The target is large ribosomal subunit protein uL23, and the binder is an antibody Fv, with its heavy chain marked H: and its light chain L:. Residues are numbered sequentially along each chain as shown.

Target sequence: MEIIIKPVLTEKMTALTDKQRKVAFIVAKEANKIEIKKAVEAMYGVNVLAVNTQRYQGTAKSRYTKAGVISGRTNSFKKAIVTLAEGDSIDFFSNI
Starting design: VH: EVKLQESGPSLVKPSQTLSLTCSVTGDSKYKYQISWIRQFPGNRLEYMGFVNYDGDTNYNPSLKSRISITRDTSKNQYYLDLNSVTTEDTAVYYCANQKMRYWGQGTTVTVSS VL: DIELTQSPATLSVTPGNSVSISCRASQSVTDSLGKTYLFWYQQKSHESPRLLIKYASYLESGIPSRFSGSGSGTDFTLSINSVETEDLAVYFCQQSSSDTVTFGGGTKLEIK

The predicted pose of the binder on its target:
């Protein structure tokens, strides 16, 4: 199971990257902060100072059918915000 | 700490394919980004290309017709193939991570009849 | 490709003195946001290159503070303040601002 699923590249997270050396990822729900740190350091060759995680429970959804109401949730996920050492950077849009 | 080590033949005949392996000491559940660099006699360094974490490659255009970088992530091994070698391919070959922070020891390859 | 021209090719110094090594790029290696993709490496005899300076001016972890880098755009300098005998090496600049990665030709630092 991969620890790092994908980066979060929203406009808000791009601003954090530029100012605070923070990069966000969608990560495996069972991953802990130590695993996330090691994975980011291995994958991108950067030094990680801190990892902060947030769990998202998914959104409750209901829909109506001719048989009745169906209730459920969208998929849950874990987000990690990784703080890089000074002088380290991850650029998702560069060739290297 | 990530450690890298190159292995392969030290002597290759002209026109053959040079094949090298980079072994990465680390947990194989992490997908590494690995670059290959060579150093000619006289110290000149040439970047050859890399494989990124999702398996895509980028090659130096001067080598694009002859080079292949592949991997077996379950073995934590990364491979360089260079086809149709000549004596001009004699060099020390290094693997490194993509940021070139961690380098292997290098392996010397001589292309000679 | 972006060519990197290093000067001087060879430099001799007495320990305790300071030196500067120049790297000139044929095109800017600084992007519109001010990020500079210029790196410095040290290579001692029979060793692989060692990263010293990231993004023109950031010291890599574990590198002595007597090393520093400066510059932007096309002109860059590696400075070694109070050279020590262990600094005997070849020094390379490297850029990754374009589709290709290139290295300078190297500067050999000799100790008198």
């Amino acid at each position: 199971m991969e620890i790092i699923i994908k980066p979060v590249l929203t406009e808000k997270m791009t601003a954090l990257t530029d100012k605070q050396r923070k990069v966000a990822f969608i990560v495996a729900k069972e991953a802990n902060k130590i695993e996330i740190k090691k994975a980011v350091e291995a994958m991108y060759g950067v030094n990680v100072l801190a990892v902060n995680t947030q769990r998202y429970q998914g959104t409750a959804k209901s829909r109506y059918t001719k048989a009745g109401v169906i209730s459920g949730r969208t998929n849950s996920f874990k987000k990690a915000i990784v703080t890089l050492a000074e002088g380290d950077s991850i650029d998702f849009f560069s060739n290297i | 700490e990530v450690k890298l080590q190159e292995s392969g033949p030290s002597l290759v005949k002209p026109s053959q394919t040079l094949s090298l392996t980079c072994s990465v000491t680390g947990d194989s559940k992490y997908k590494y980004q690995i670059s290959w660099i060579r150093q000619f006699p006289g110290n000149r360094l040439e970047y050859m290309g890399f494989v990124n974490y999702d398996g895509d490659t980028n090659y130096n255009p001067s080598l694009k017709s002859r080079i292949s970088i592949t991997r077996d992530t379950s073995k934590n091994q990364y491979y360089l193939d260079l086809n149709s070698v000549t004596t001009e391919d004699t060099a020390v070959y290094y693997c490194a991570n993509q940021k070139m922070r961690y380098w292997g020891q290098g392996t010397t390859v001589t292309v000679s009849s | 490709d972006i060519e990197l021209t290093q000067s001087p090719a060879t430099l001799s110094v007495t320990p305790g003195n300071s030196v500067s090594i120049s790297c000139r790029a044929s095109q800017s290696v600084t992007d519109s946001l001010g990020k500079t993709y210029l790196f410095w490496y040290q290579q001692k005899s029979h060793e692989s290159p060692r990263l010293l300076i990231k993004y023109a001016s950031y010291l890599e972890s574990g590198i002595p503070s007597r090393f520093s880098g400066s510059g932007s755009g096309t002109d860059f300098t590696l400075s070694i303040n109070s050279v020590e005998t262990e600094d005997l090496a070849v020094y390379f600049c490297q850029q990754s601002s374009s589709d290709t990665v290139t290295f300078g030709g190297g500067t050999k630092l000799e100790i008198k």

Every structure and every outcome here comes from a structure prediction model; no assay has measured any of it. The starting design is the first working design, and a candidate replaces it only if it is predicted to bind better.

The first candidate carries H:p.Tyr53Phe/L:p.Tyr55Ile. In the working design, H:Tyr53 in CDR-H2 lies against target Met43 and Tyr44, and L:Tyr55 in CDR-L2 rests on target Gly87. In simulations of the complex with the target, the double variant is predicted to bind about as favorably as the working design, which therefore stays. H:Phe53 keeps Tyr44 but loses Met43, and L:Ile55 still covers Gly87. Phenylalanine retains the aromatic ring, which may be why so little changes.

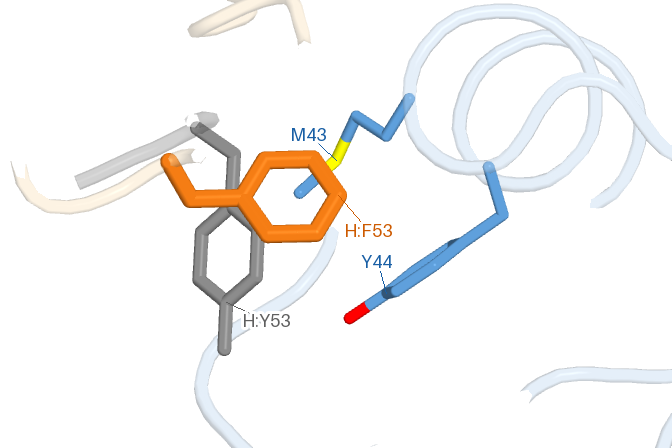
H:p.Tyr53Phe beside target Met43 and Tyr44, with the old side chain in gray, the new one in orange and the target's residues in blue. Throughout, dashed lines are the polar contacts of just the one model drawn; the discussion ignores those that don't recur across predictions.

The next candidate is H:p.Tyr32Trp/L:p.Ser97Phe. H:Tyr32, in CDR-H1, sits against target Ala42 on a helix; L:Ser97, in CDR-L3, has no lasting contact with the target. When the two mutations are introduced, the modelled complex is tighter, and this candidate becomes the working design. H:Trp32 still covers Ala42, and L:Phe97 still touches nothing on the target. Elsewhere, H:Tyr30 gains contact with target Ile3 and H:Gln98 with target Tyr44. Tryptophan's larger nonpolar surface may suit an alanine, but the pair was not separated.

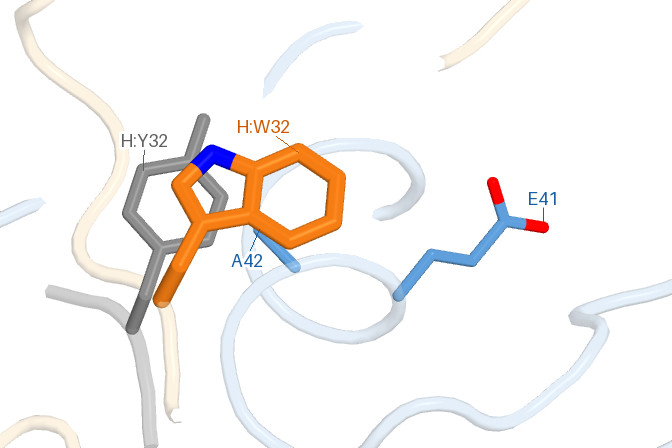
H:p.Tyr32Trp beside target Glu41 and Ala42.

Now take H:p.Asn58Leu/L:p.Tyr58Met. H:Asn58, in CDR-H2, only grazes target Asn95, whereas L:Tyr58, in CDR-L2, covers target Glu86 and Gly87. Introduce both and what you get is a large predicted decline in binding, so the working design is unchanged. The model cannot place this variant reliably, which leaves its new contacts unknown. One plausible factor is the loss of the tyrosine's aromatic ring, though leucine at H:58 could also contribute.

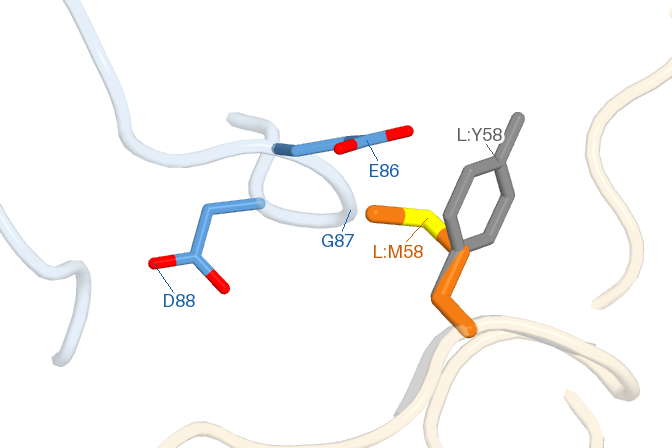
L:p.Tyr58Met laid onto the working design's pose, beside target Glu86, Gly87 and Asp88.

The following candidate combines H:p.Lys31Pro/H:p.Trp32Tyr, neighbors in CDR-H1. H:Lys31 forms a salt bridge with target Glu2, and H:Trp32 lies on target Ala42. In simulations of the complex with the target, this variant is predicted to bind far less favorably than the working design, which is kept. No dependable placement emerges. Proline cannot replace lysine's positive charge, so losing the Glu2 salt bridge is a reasonable suspect. Tyrosine at H:32 was already present in the starting design, but its share of the drop here is not isolated.

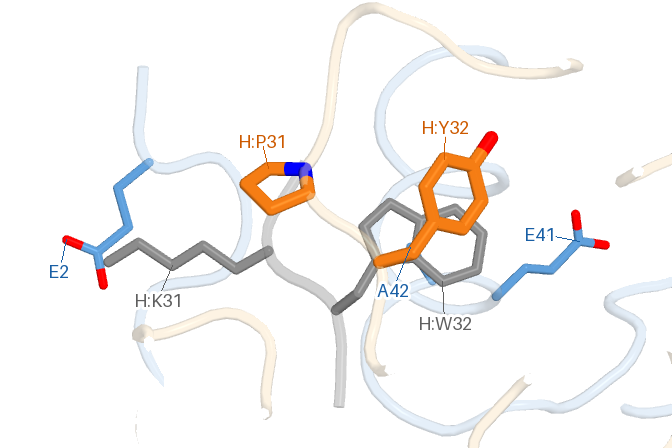
H:p.Lys31Pro/H:p.Trp32Tyr beside target Glu2, Glu41 and Ala42.

Next comes H:p.Tyr53Trp/L:p.Asp99Leu. H:Tyr53 again sits against target Met43 and Tyr44, while L:Asp99, in CDR-L3, has only slight contact with target Asn95. When these mutations are introduced, the complex is predicted to be much weaker, and the working design stands. The variant's position is too uncertain to read contacts from. Tryptophan is bulkier than the tyrosine and phenylalanine seen at H:53 so far, and may fit poorly, but leucine at L:99 could equally be responsible.

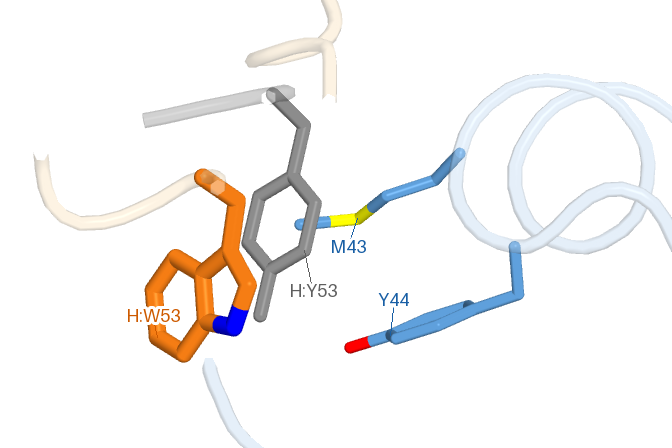
H:p.Tyr53Trp beside target Met43 and Tyr44.

The candidate after that has H:p.Asn97Asp/L:p.Tyr58Thr. H:Asn97, in CDR-H3, brushes target Gly45; L:Tyr58 covers target Glu86 and Gly87. Introduce the pair and what you get is a steep predicted decline in binding, so nothing is carried forward. Again the model offers no reliable arrangement. Threonine is much smaller than tyrosine and has no ring, so lost contact surface at L:58 is a likely contributor. The new negative charge at H:97 cannot be ruled out.

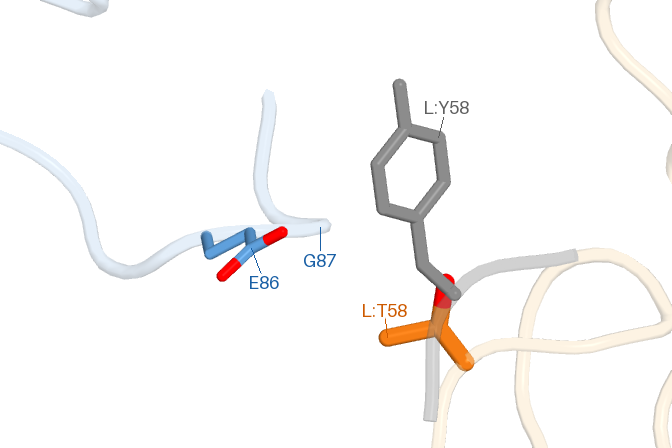
L:p.Tyr58Thr beside target Glu86 and Gly87.

Consider L:p.Leu33Lys/L:p.Lys54His. L:Leu33, in CDR-L1, has no steady target contact. L:Lys54, in the framework, hydrogen-bonds to the backbone of target Glu86, touches Gly87 and forms a salt bridge with Asp88. In simulations of the complex with the target, this variant is predicted to bind more favorably than the working design, and it takes its place. L:Lys33 now pairs with target Asp18, while L:His54 hydrogen-bonds to the backbone of Gly87 and lies against Gly87 and Asp88. The hydrogen bond from L:Tyr55 to target Ser89 disappears. Added positive charge near an acidic residue may help, but the two mutations remain entangled.

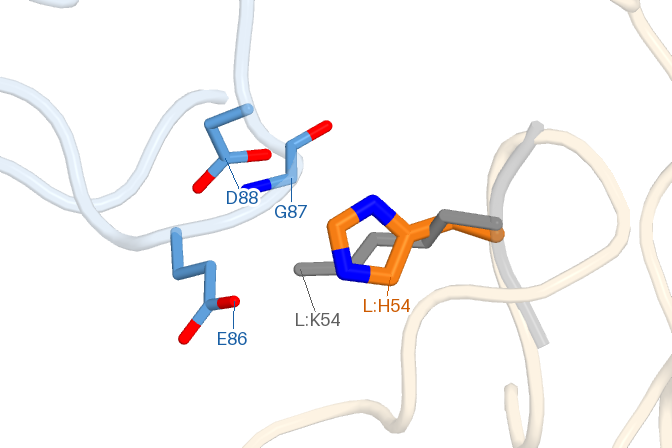
L:p.Lys54His beside target Glu86, Gly87 and Asp88.

CDR-L3 changes next, with L:p.Ser96Arg/L:p.Val101Ile. L:Ser96 rests on target Ile96, and L:Val101 makes slight contact with the same residue. When both are introduced, the modelled complex is much weaker, leaving the working design in place. The variant's contacts cannot be assigned with confidence. A long, charged arginine is a poor match for a nonpolar isoleucine, which may explain the drop. Valine to isoleucine is a gentler change, but its effect is not isolated.

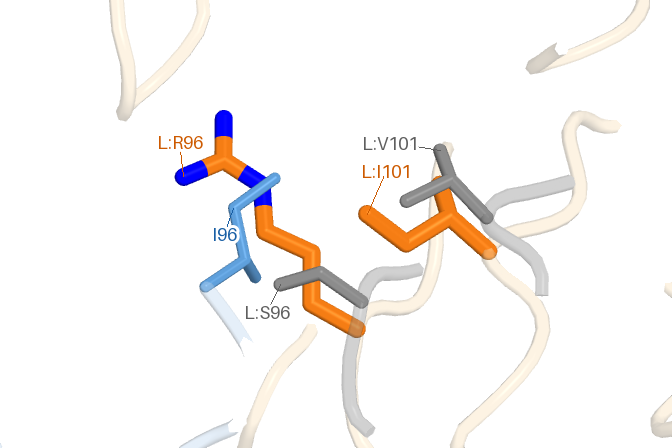
L:p.Ser96Arg/L:p.Val101Ile beside target Ile96.

Another candidate holds H:p.Lys29Phe/H:p.Arg101Ile. H:Lys29, in CDR-H1, contacts target Ile3 and forms a salt bridge with Glu35. H:Arg101, in CDR-H3, hydrogen-bonds to the backbone of target Gly45 and forms a salt bridge with Asp88. Introduce these mutations and what you get is a large predicted decline in binding; the working design remains. The variant has no trustworthy pose. Both replacements remove a positive charge that faced an acidic target residue, a likely reason for the loss, though not one that can be divided between them.

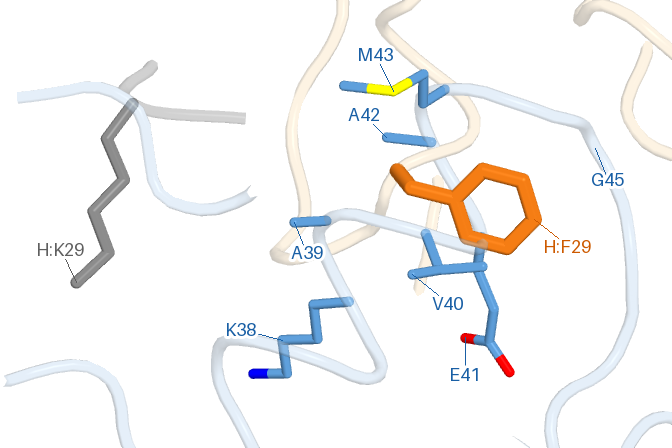
H:p.Lys29Phe laid onto the working design's pose, beside target Lys38, Ala39, Val40, Glu41, Ala42, Met43 and Gly45.

Here the mutations are H:p.Phe50Arg/L:p.Tyr37Ala. H:Phe50, in CDR-H2, lies against target Asn95, and L:Tyr37, in CDR-L1, only just reaches target Asp91. In simulations of the complex with the target, the variant is predicted to bind far less favorably than the working design, which is retained. The model settles on no clear placement. Swapping an aromatic ring for a charged chain at H:50 may be costly, but alanine at L:37 also removes bulk.

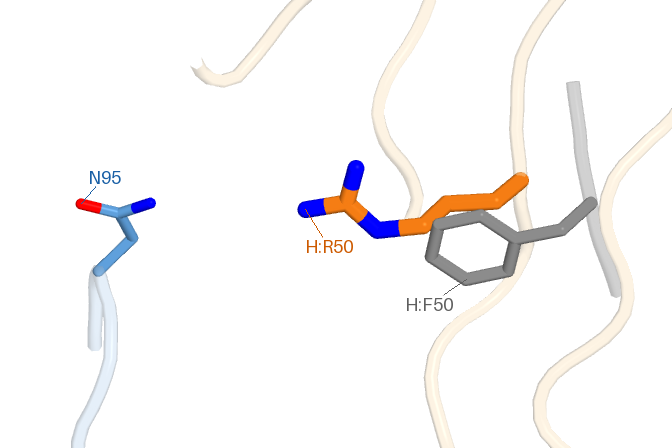
H:p.Phe50Arg beside target Asn95.

The light chain then receives L:p.Lys35Arg/L:p.Asp99Pro. L:Lys35, in CDR-L1, hydrogen-bonds to target Ser89, and L:Asp99 has its slight contact with Asn95. When these mutations are introduced, the complex is predicted to be weaker, and the working design continues. L:Arg35 keeps the hydrogen bond to Ser89, and L:Pro99 still grazes Asn95. The contacts therefore do not explain the result.

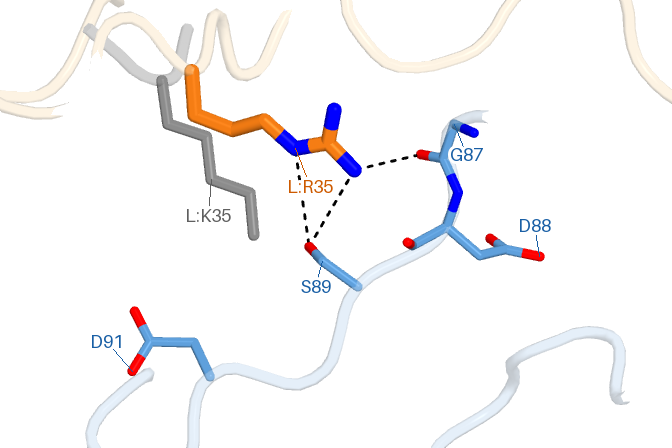
L:p.Lys35Arg beside target Gly87, Asp88, Ser89 and Asp91.

Next is H:p.Gln98Asn/L:p.Tyr37Arg. H:Gln98, in CDR-H3, sits on target Tyr44, and L:Tyr37 barely reaches target Asp91. Introduce the pair and what you get is a predicted improvement in binding, so this candidate becomes the working design. H:Asn98 keeps Tyr44 and adds a hydrogen bond to the backbone of target Met43. L:Arg37 forms a salt bridge with Asp91 and hydrogen-bonds to the backbone of Ile96. The hydrogen bond from L:Lys35 to Ser89 is lost. Opposite charges at L:37 and Asp91 offer a sensible explanation, with an unknown share belonging to H:Asn98.

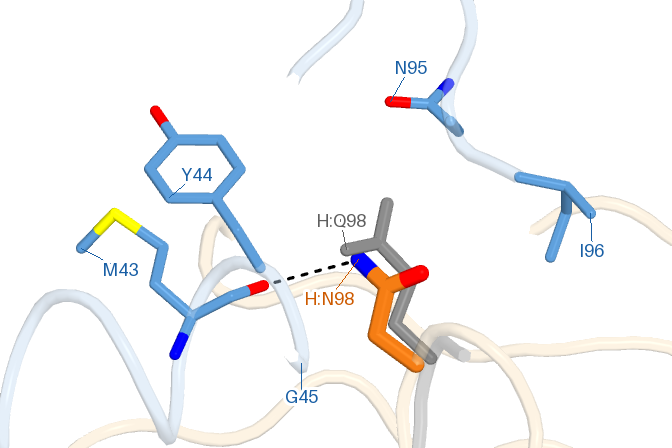
H:p.Gln98Asn beside target Met43, Tyr44, Gly45, Asn95 and Ile96.

The heavy chain now takes H:p.Tyr30Phe/H:p.Arg101Lys. H:Tyr30, in CDR-H1, touches target Ile3, Glu35, Lys38 and Ala39; H:Arg101 still hydrogen-bonds to the Gly45 backbone and forms its salt bridge with Asp88. In simulations of the complex with the target, this variant is predicted to bind far less favorably than the working design, which is kept. There is no reliable pose to inspect. Phenylalanine keeps the ring and lysine keeps the charge, so the size of the drop is surprising, and the contacts leave it unexplained.

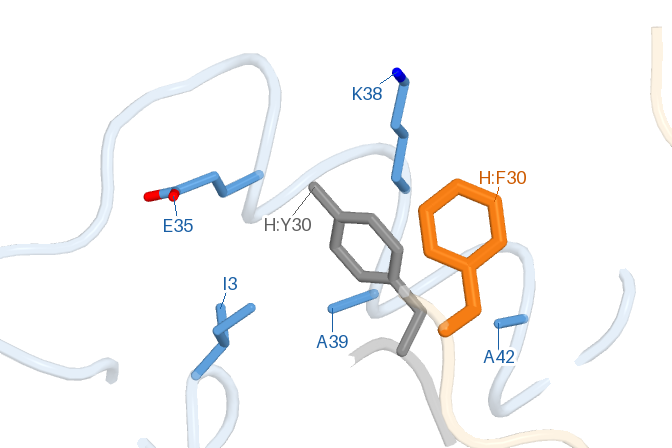
H:p.Tyr30Phe laid onto the working design's pose, beside target Ile3, Glu35, Lys38, Ala39 and Ala42.

Position H:30 changes again in H:p.Tyr30Asp/L:p.Lys33Arg. H:Tyr30 has the same four neighbors, while L:Lys33 no longer shows a steady target contact in this working design. When the mutations are introduced, the modelled complex is much weaker, and the working design holds. L:Arg33 gains a salt bridge with target Asp91, but H:Asp30 touches only Ala39 and Ala42, and H:Lys29 no longer lies against Ile3 and Glu35. Aspartate's small, negatively charged side chain probably cannot replace tyrosine's broad ring.

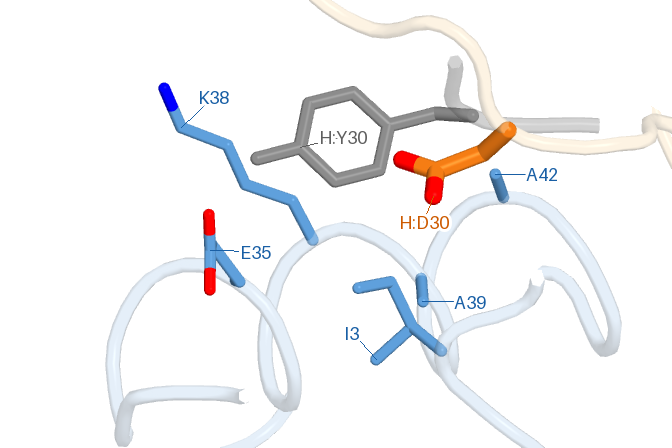
H:p.Tyr30Asp beside target Ile3, Glu35, Lys38, Ala39 and Ala42.

Both CDR2 loops change in H:p.Phe50Asp/L:p.Tyr55Gly. H:Phe50 now lies against target Asn95 and Ile96, and L:Tyr55 hydrogen-bonds to target Ser89. Introduce these mutations and what you get is a large predicted decline in binding, with the working design unaltered. Neither new residue holds a steady target contact, and the whole pose shifts. H:Gln33 and H:Asn98 lose their hydrogen bonds to the backbones of Asn95 and Met43. Removing two aromatic side chains at once is a likely cause.

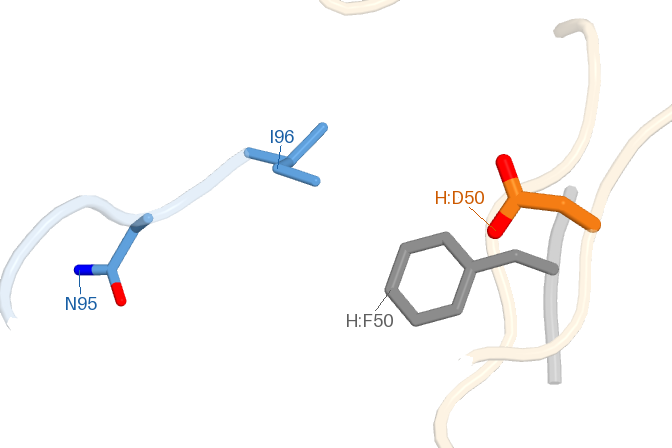
H:p.Phe50Asp beside target Asn95 and Ile96.

The next pair is H:p.Tyr30His/H:p.Ser35Asn, both in CDR-H1. In the working design H:Tyr30 has its usual four target neighbors, and H:Ser35 grazes Ile96. In simulations of the complex with the target, the variant is predicted to bind far less favorably than the working design, which stays. H:His30 reaches Lys38, Ala39 and Ala42 but not Ile3 or Glu35, and H:Lys29 loses its salt bridge with Glu35. H:Asn35 still grazes Ile96. Histidine's smaller ring may cover less of this surface, though H:Asn35 could share the blame.

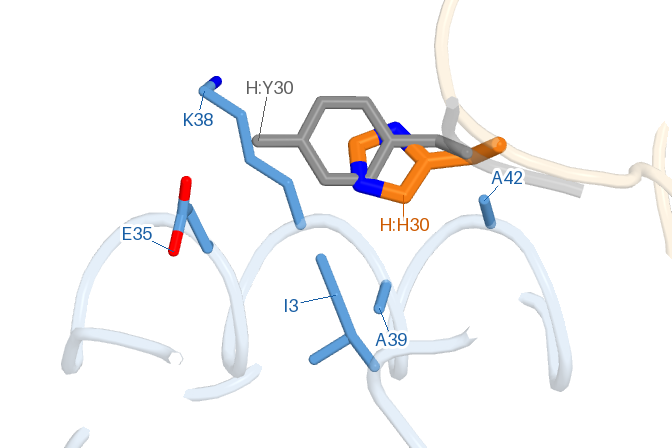
H:p.Tyr30His beside target Ile3, Glu35, Lys38, Ala39 and Ala42.

A further candidate brings H:p.Phe50Leu/L:p.Tyr55Leu. H:Phe50 contacts target Asn95 and Ile96; L:Tyr55 hydrogen-bonds to Ser89. When the two are introduced, the complex is predicted to be much weaker, so the working design is not replaced. The model gives no dependable placement. Leucine is nonpolar like phenylalanine but lacks a ring, and at L:55 it cannot make a side-chain hydrogen bond; either loss may matter.

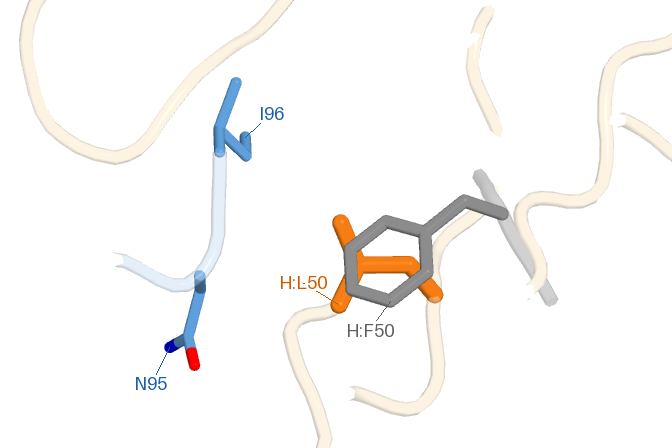
H:p.Phe50Leu beside target Asn95 and Ile96.

The best design overall is the one that gained H:p.Gln98Asn/L:p.Tyr37Arg, on top of H:p.Tyr32Trp/L:p.Ser97Phe and L:p.Leu33Lys/L:p.Lys54His. It is predicted to bind far better than the starting design, and its modelled interface carries moderate confidence.

Final design: VH: EVKLQESGPSLVKPSQTLSLTCSVTGDSKYKWQISWIRQFPGNRLEYMGFVNYDGDTNYNPSLKSRISITRDTSKNQYYLDLNSVTTEDTAVYYCANNKMRYWGQGTTVTVSS VL: DIELTQSPATLSVTPGNSVSISCRASQSVTDSKGKTRLFWYQQKSHESPRLLIHYASYLESGIPSRFSGSGSGTDFTLSINSVETEDLAVYFCQQSFSDTVTFGGGTKLEIK

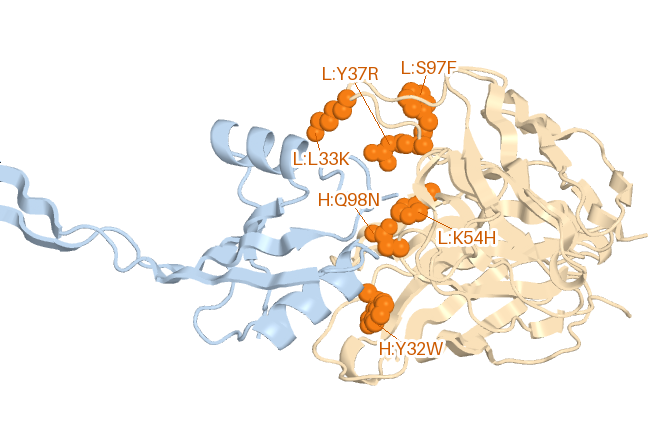
The whole final complex, with the target in pale blue, the binder in pale orange and the side chains that differ from the starting design as orange spheres.

What does this target want from a binder? The predictions favor aromatic side chains over its helix and the loop that follows. Tyrosine at H:30 is the safest choice, since phenylalanine, aspartate and histidine all came with large predicted losses, each alongside another mutation. Tryptophan at H:32 belongs to an improved pair. At H:53, tyrosine or phenylalanine looks acceptable, while tryptophan is doubtful.

Near the target's C-terminal end, the predictions favor phenylalanine at H:50, where arginine, aspartate and leucine all fared badly in pairs. Tyrosine at L:58 also looks worth keeping over methionine or threonine. Tyrosine at L:55 is less clear-cut: isoleucine was tolerated early, but glycine and leucine appeared in much weaker candidates later.

The target's acidic residues call for positive charge: H:Lys29 toward Glu35, H:Lys31 toward Glu2, H:Arg101 toward Asp88 and L:Arg37 toward Asp91. At H:101 even lysine accompanied a large predicted loss, so arginine is the cautious choice. Asparagine at H:98 and histidine at L:54 make hydrogen bonds to the target's backbone within improved pairs. The predictions advise against stripping away these charges, shrinking the aromatic contacts or placing arginine at L:96 against Ile96. Because every candidate changed two positions, these remain preferences to test one mutation at a time.